# Designing a minibinder for a tetratricopeptide repeat protein

The target is a tetratricopeptide repeat protein.

Target sequence: MLTILPGSRFALQWRGLPGRPCSNQGPIMLESLEKMLSQGMDNPMLRFGLGKGYLDAGQPGRAAQHLRRCVELDPKYSAAWKLLGKALQADGDKQGAHEAWESGIAAANARGDKQAEKEMSVFLRRLDRLTPD

Starting binder sequence: SPEAEKIEEMSPEEKTAYGEELLSEVKRKSRMLGLNLPENHSLEELKDFFGDENFFGRFLYALVKDLERMMQ

All structures and outcomes here are model predictions, and none has been tested in the laboratory.

## The binder's fourth helix

Binder Leu63, in helix 4, rests against target Met36 and Met41. What does the swap Leu63Lys do?

Result: The design is far less likely to bind, by the model, which cannot place it reliably on the target. A charge is probably costly between these greasy methionines. The starting sequence remains the working design.

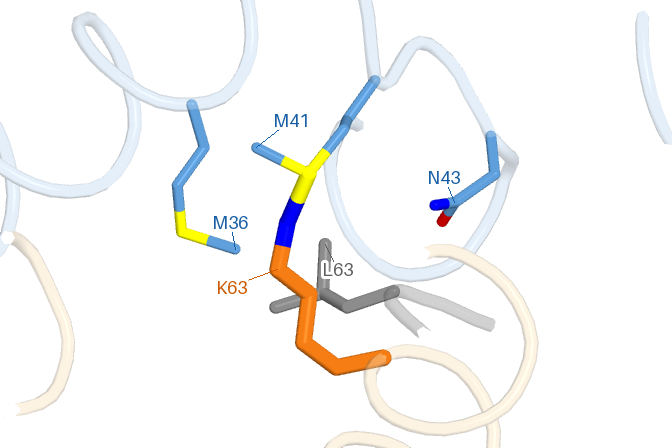
Leu63Lys near target Met36, Met41 and Asn43, with the old side chain gray, the new one orange and target residues blue. These views use one predicted model apiece and draw its polar contacts as dashes; the description keeps to bonds found in a majority of the models.

How does Leu63Ile fare against the same methionines?

Result: This swap is predicted to strengthen binding and enters the working design. Ile63 keeps both partners, and binder Glu45 gains contact with target Gln25. Isoleucine branches closer to the backbone, a shape that may fit better here.

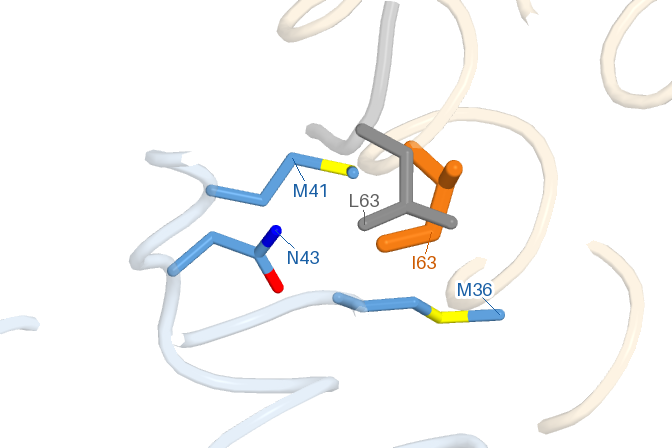
Leu63Ile beside target Met36, Met41 and Asn43.

Binder Phe55 lies against target Met45 and Phe48. What happens with Phe55Glu?

Result: Binding is predicted to strengthen, and Glu55 is carried forward. It retains those contacts and hydrogen-bonds to target Tyr77. Its carbon stem apparently supplies enough packing while its carboxylate finds a polar partner.

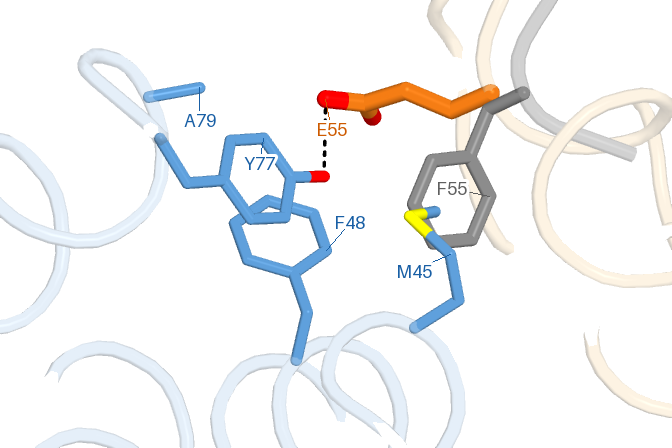
Phe55Glu with target Met45, Phe48, Tyr77 and Ala79.

## The loop and its neighbouring helices

In the binder's loop, Leu37 touches target Met36 and Met41. What follows from Leu37Phe?

Result: Predicted binding weakens sharply, so Leu37 stays. The ring reaches Met36 but loses Met41, suggesting that shape matters as well as hydrophobicity.

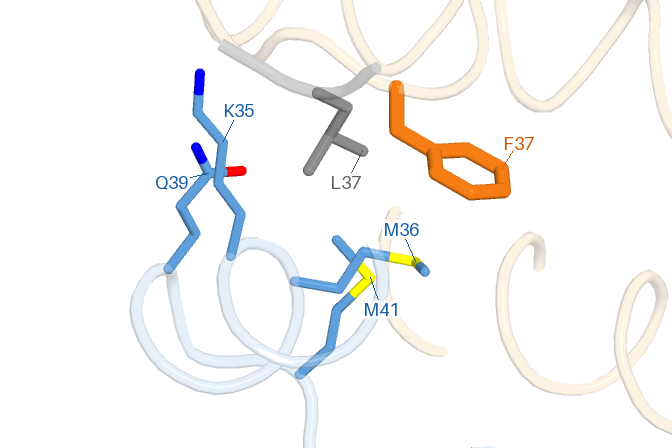
Leu37Phe among target Lys35, Met36, Gln39 and Met41.

Back in helix 4, binder Ile63 meets target Met36 and Met41. How does Ile63Thr compare?

Result: By the model, this design is much less likely to bind, and it is dropped. Thr63 has no lasting target contact and the binder shifts, separating its Glu55 from target Phe48 and its Ala62 from target Met45. Threonine is probably too small and polar for this spot.

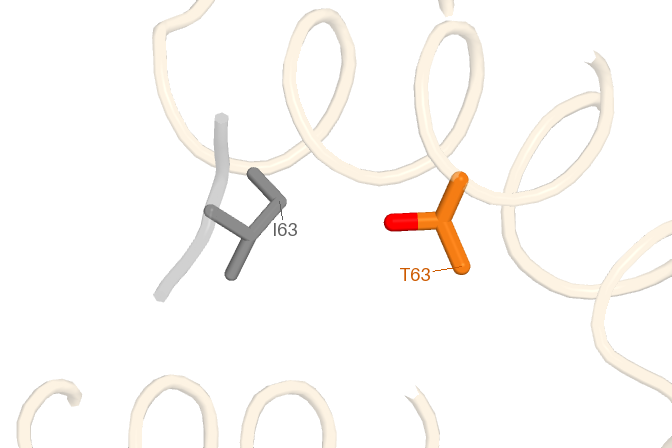
Ile63Thr, with the old binder laid onto the new pose and no target residue near enough to draw.

Binder Arg58 lies along target Met45 and Tyr77. What is the effect of Arg58Pro?

Result: The swap is predicted to weaken binding and is not kept. Pro58 touches only Met45, and binder Ala62 loses target Asn43. Proline lacks arginine's reach and may also distort helix 4.

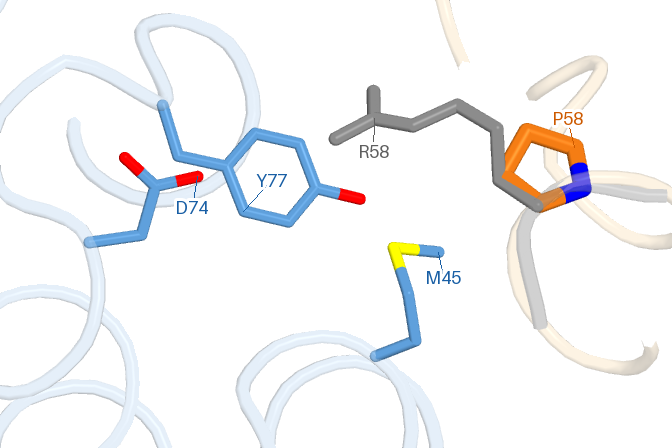
Arg58Pro near target Met45, Asp74 and Tyr77.

In helix 3, binder Phe49 covers target Met29, Leu33, Gly49 and Gly53. What if Phe49Tyr adds a hydroxyl?

Result: The model makes binding less likely, so Phe49 remains. Tyr49 hydrogen-bonds to the backbone of both glycines but no longer nestles against Gly53, and binder Glu55 loses target Phe48. The new bonds may not repay the cost of stripping water from the hydroxyl.

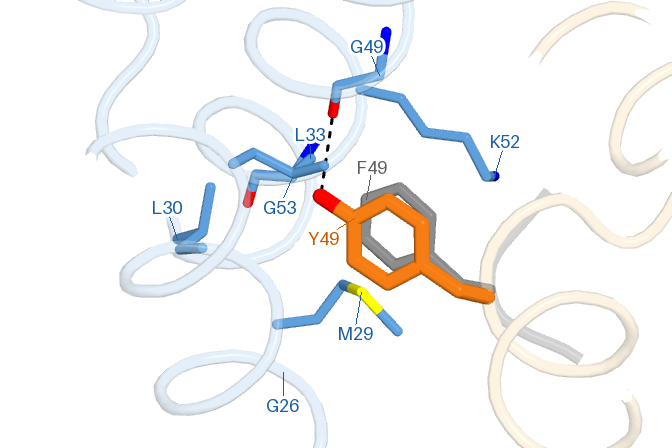
Phe49Tyr with target residues including Met29, Leu33, Gly49 and Gly53.

Binder Asp66 touches target Met41 and hydrogen-bonds to target Asn43 and the backbone of Asp42. What does reversing its charge with Asp66Arg do?

Result: It is predicted to weaken binding greatly, and Asp66 stays. Arg66 keeps Met41 but trades those bonds for one to the backbone of target Gly40. Binder Glu55 shifts its packing from target Phe48 to Tyr77, and binder Ala62 loses target Met45. This target loop seems to suit a short hydrogen-bond acceptor.

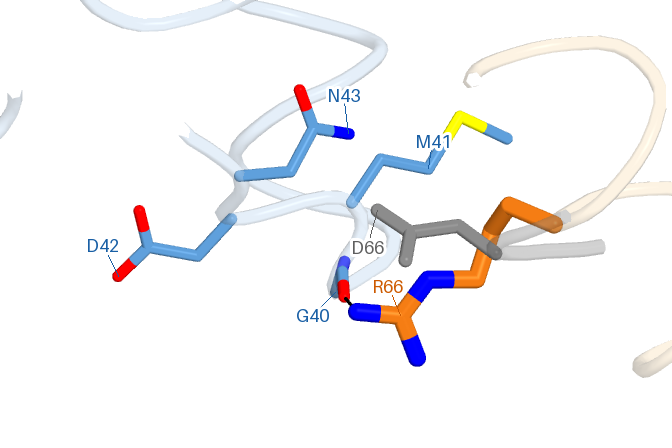
Asp66Arg beside target Gly40, Met41, Asp42 and Asn43.

Binder Leu35, in the loop, leans on target Gln39. How does Leu35Lys fare?

Result: This design is far less likely to bind, by the model, and is set aside. Lys35 still touches Gln39 and bonds to its backbone, but the binder moves and its Glu55 loses the hydrogen bond to target Tyr77. That rearrangement may outweigh the local gain.

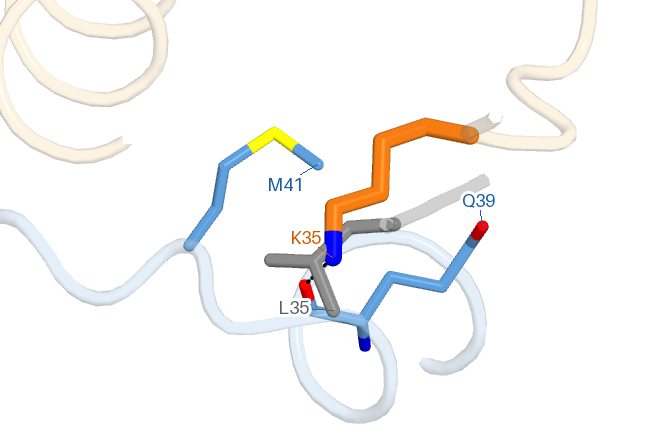
Leu35Lys near target Gln39 and Met41.

Binder Pro38 contacts target Ser32 and Met36, while binder Ile63 contacts target Met36 and Met41. What do Pro38Thr and Ile63Val do together?

Result: The pair is predicted to weaken binding, and neither is kept. Thr38 only grazes Met36, and Val63 retains just Met41. Binder Leu37 gains target Lys35, while binder Asp66 loses its bond to target Asp42. Thinner coverage of Met36 is a plausible cause, to which either swap could contribute.

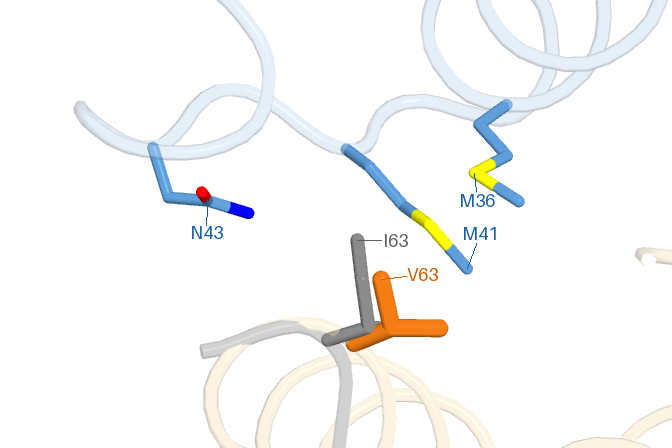
Ile63Val beside target Met36, Met41 and Asn43.

## Along the third and fourth helices

Binder Phe59 sits among target Leu33, Met36, Met45 and Leu46. What happens with Phe59Ile?

Result: Binding becomes much less likely, by the model, and no dependable bound arrangement emerges. Isoleucine probably cannot fill the space the ring occupies. Phe59 stays.

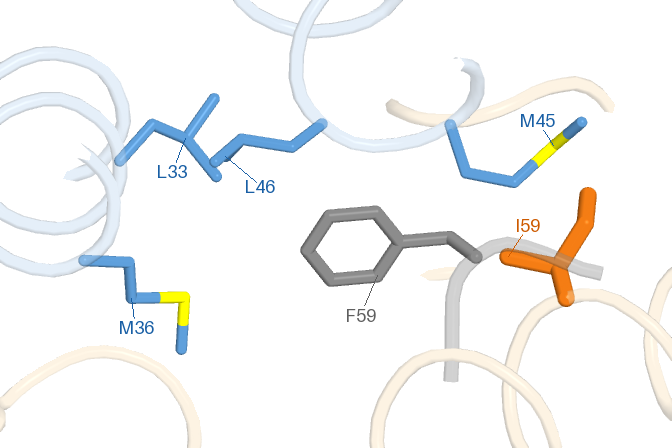
Phe59Ile among target Leu33, Met36, Met45 and Leu46.

Binder Leu46 touches target Met29, and binder Phe59 occupies the hydrophobic patch just described. What about Leu46Gln with Phe59Asp?

Result: Together they are predicted to weaken binding severely, and both are discarded. The model finds no convincing placement. Burying aspartate in that patch is likely unfavorable, though its effect cannot be separated from the glutamine's.

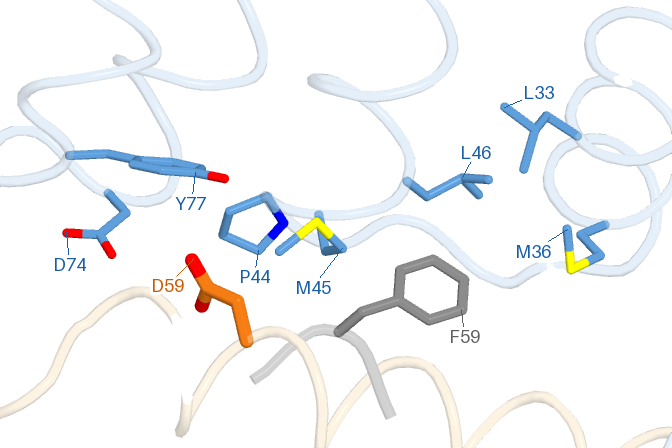
Phe59Asp with target residues including Leu33, Met36, Met45 and Leu46.

Binder Ile63 and Leu67 share target Met41, with Ile63 also reaching target Met36. How does Ile63Val combine with Leu67Lys?

Result: The model rates this design far less likely to bind, and the working design stands. Its position on the target is uncertain. The earlier Val63 design suffers less, which hints that lysine near Met41 adds harm, but neither swap is tried alone.

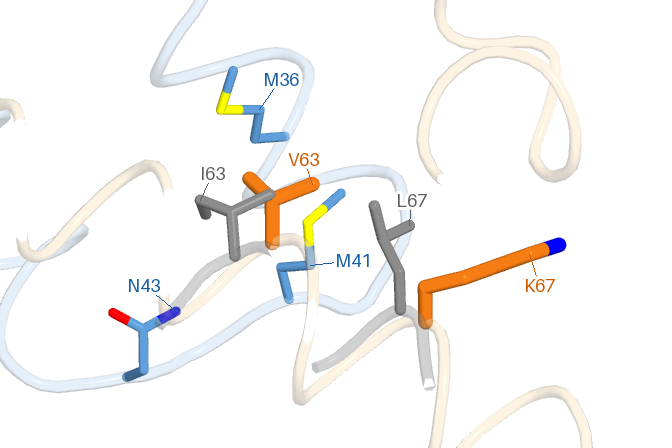
Ile63Val and Leu67Lys laid onto the earlier design's pose, near target Met36, Met41 and Asn43.

Binder Asp48, in helix 3, makes no consistent contact with the target. What does Asp48Phe change?

Result: Predicted binding is essentially unchanged, and Asp48 is retained. The new ring finds no regular partner either, which probably explains the indifference.

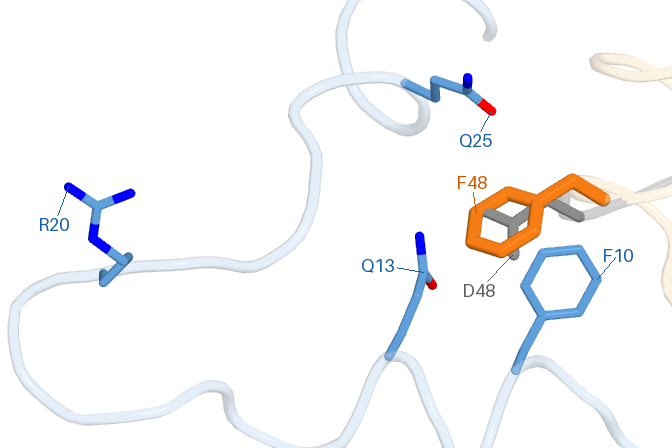
Asp48Phe with target Phe10, Gln13, Arg20 and Gln25.

## From the loop to the aromatic contacts

Binder Pro38 sits against target Ser32 and Met36, while binder Glu45 just brushes target Gln25 and Met29. What comes of Pro38Leu with Glu45Asp?

Result: The pair is predicted to strengthen binding, and both join the working design. Leu38 contacts Met36, and Asp45 settles against Gln25. Target Lys35 gains a backbone hydrogen bond with binder Leu35 and contact with binder Leu37, although binder Asp66 loses its bond to target Asp42. Removing proline may let the loop fit more closely, but the credit could belong to either swap.

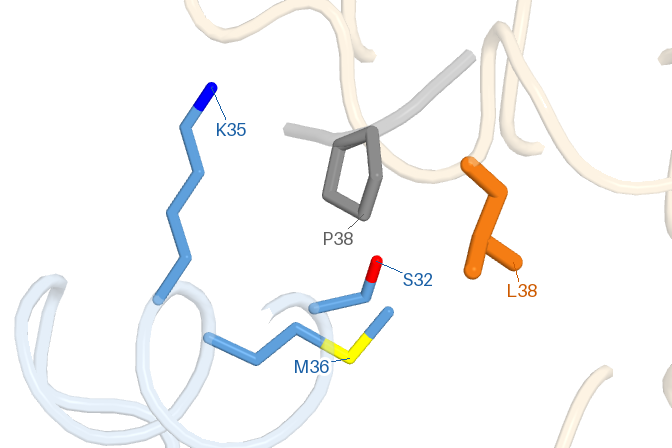
Pro38Leu near target Ser32, Lys35 and Met36.

In this working design, binder Phe59 still meets target Leu33, Met36, Met45 and Leu46. How does Phe59Ile fare here?

Result: Again it is predicted to weaken binding greatly and is rejected. Ile59 reaches only Met45. Binder Phe49, Phe50 and Glu55 lose target Gly49, Phe48 and Met45 respectively, though Phe49 gains a backbone hydrogen bond with target Lys52. The ring at position 59 seems to support neighbouring contacts too.

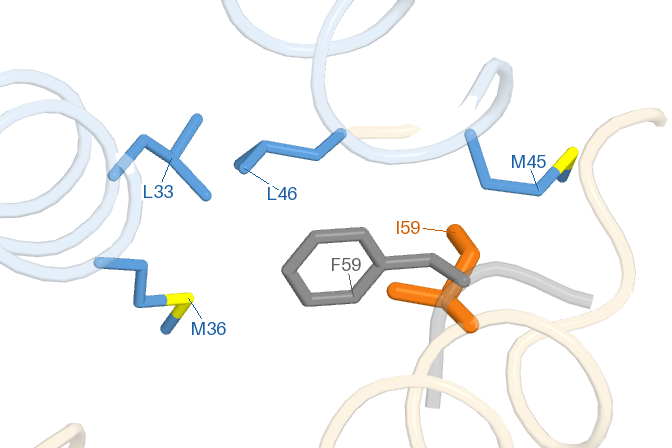
Phe59Ile with target Leu33, Met36, Met45 and Leu46.

Binder Phe50 lies against target Phe48 and Gly49. What does Phe50Asp do?

Result: The design is much less likely to bind, by the model, so Phe50 stays. Asp50 instead touches target Met45 and makes a backbone hydrogen bond with target Tyr77, while binder Glu53 reaches target Ala79. Binder Glu55 loses target Phe48 and Tyr77, and binder Arg58 loses a salt bridge with target Asp74. The new contacts apparently cannot replace the ring and this network.

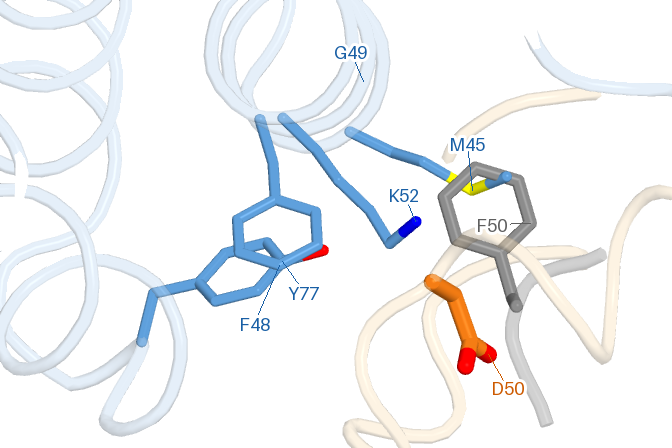
Phe50Asp among target Met45, Phe48, Gly49, Lys52 and Tyr77.

## The whole interface

The best design carries Pro38Leu, Glu45Asp, Phe55Glu and Leu63Ile. By the model, it is far more likely to bind than the start, and its interface is predicted with confidence.

Final binder sequence: SPEAEKIEEMSPEEKTAYGEELLSEVKRKSRMLGLNLLENHSLEDLKDFFGDENEFGRFLYAIVKDLERMMQ

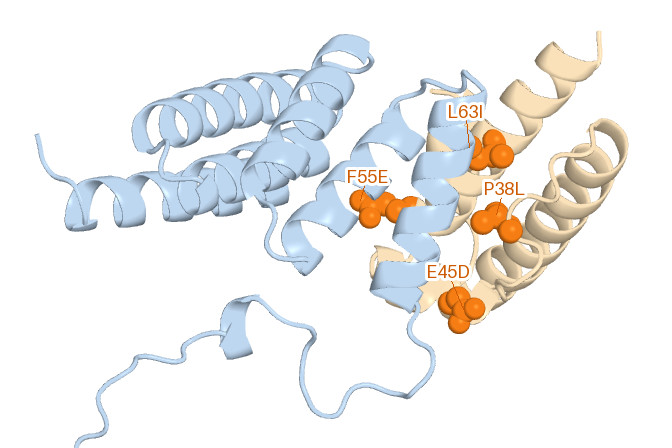
The final complex, with the target pale blue, the binder pale orange and side chains that differ from the start as orange spheres.

The predictions favor well-fitted hydrophobic side chains over the target's methionine-rich surface: phenylalanine at binder positions 49, 50 and 59, isoleucine at 63, and leucine at 35 and 37. Binder Leu38, Asp45, Leu46 and Leu67 also belong to the favored interface, though their evidence comes only from paired swaps.

Around that core, the model prefers polar groups with specific partners: binder Glu55 with target Tyr77, binder Arg58 with target Asp74, and binder Asp66 with target Asn43. It disfavors charged or small polar residues at binder position 63, loss of the rings at 50 and 59, a ring at 37, and proline at 58. An added hydrogen bond is no guarantee of stronger predicted binding, as binder Tyr49 and Lys35 show, so weigh each new contact against those it displaces.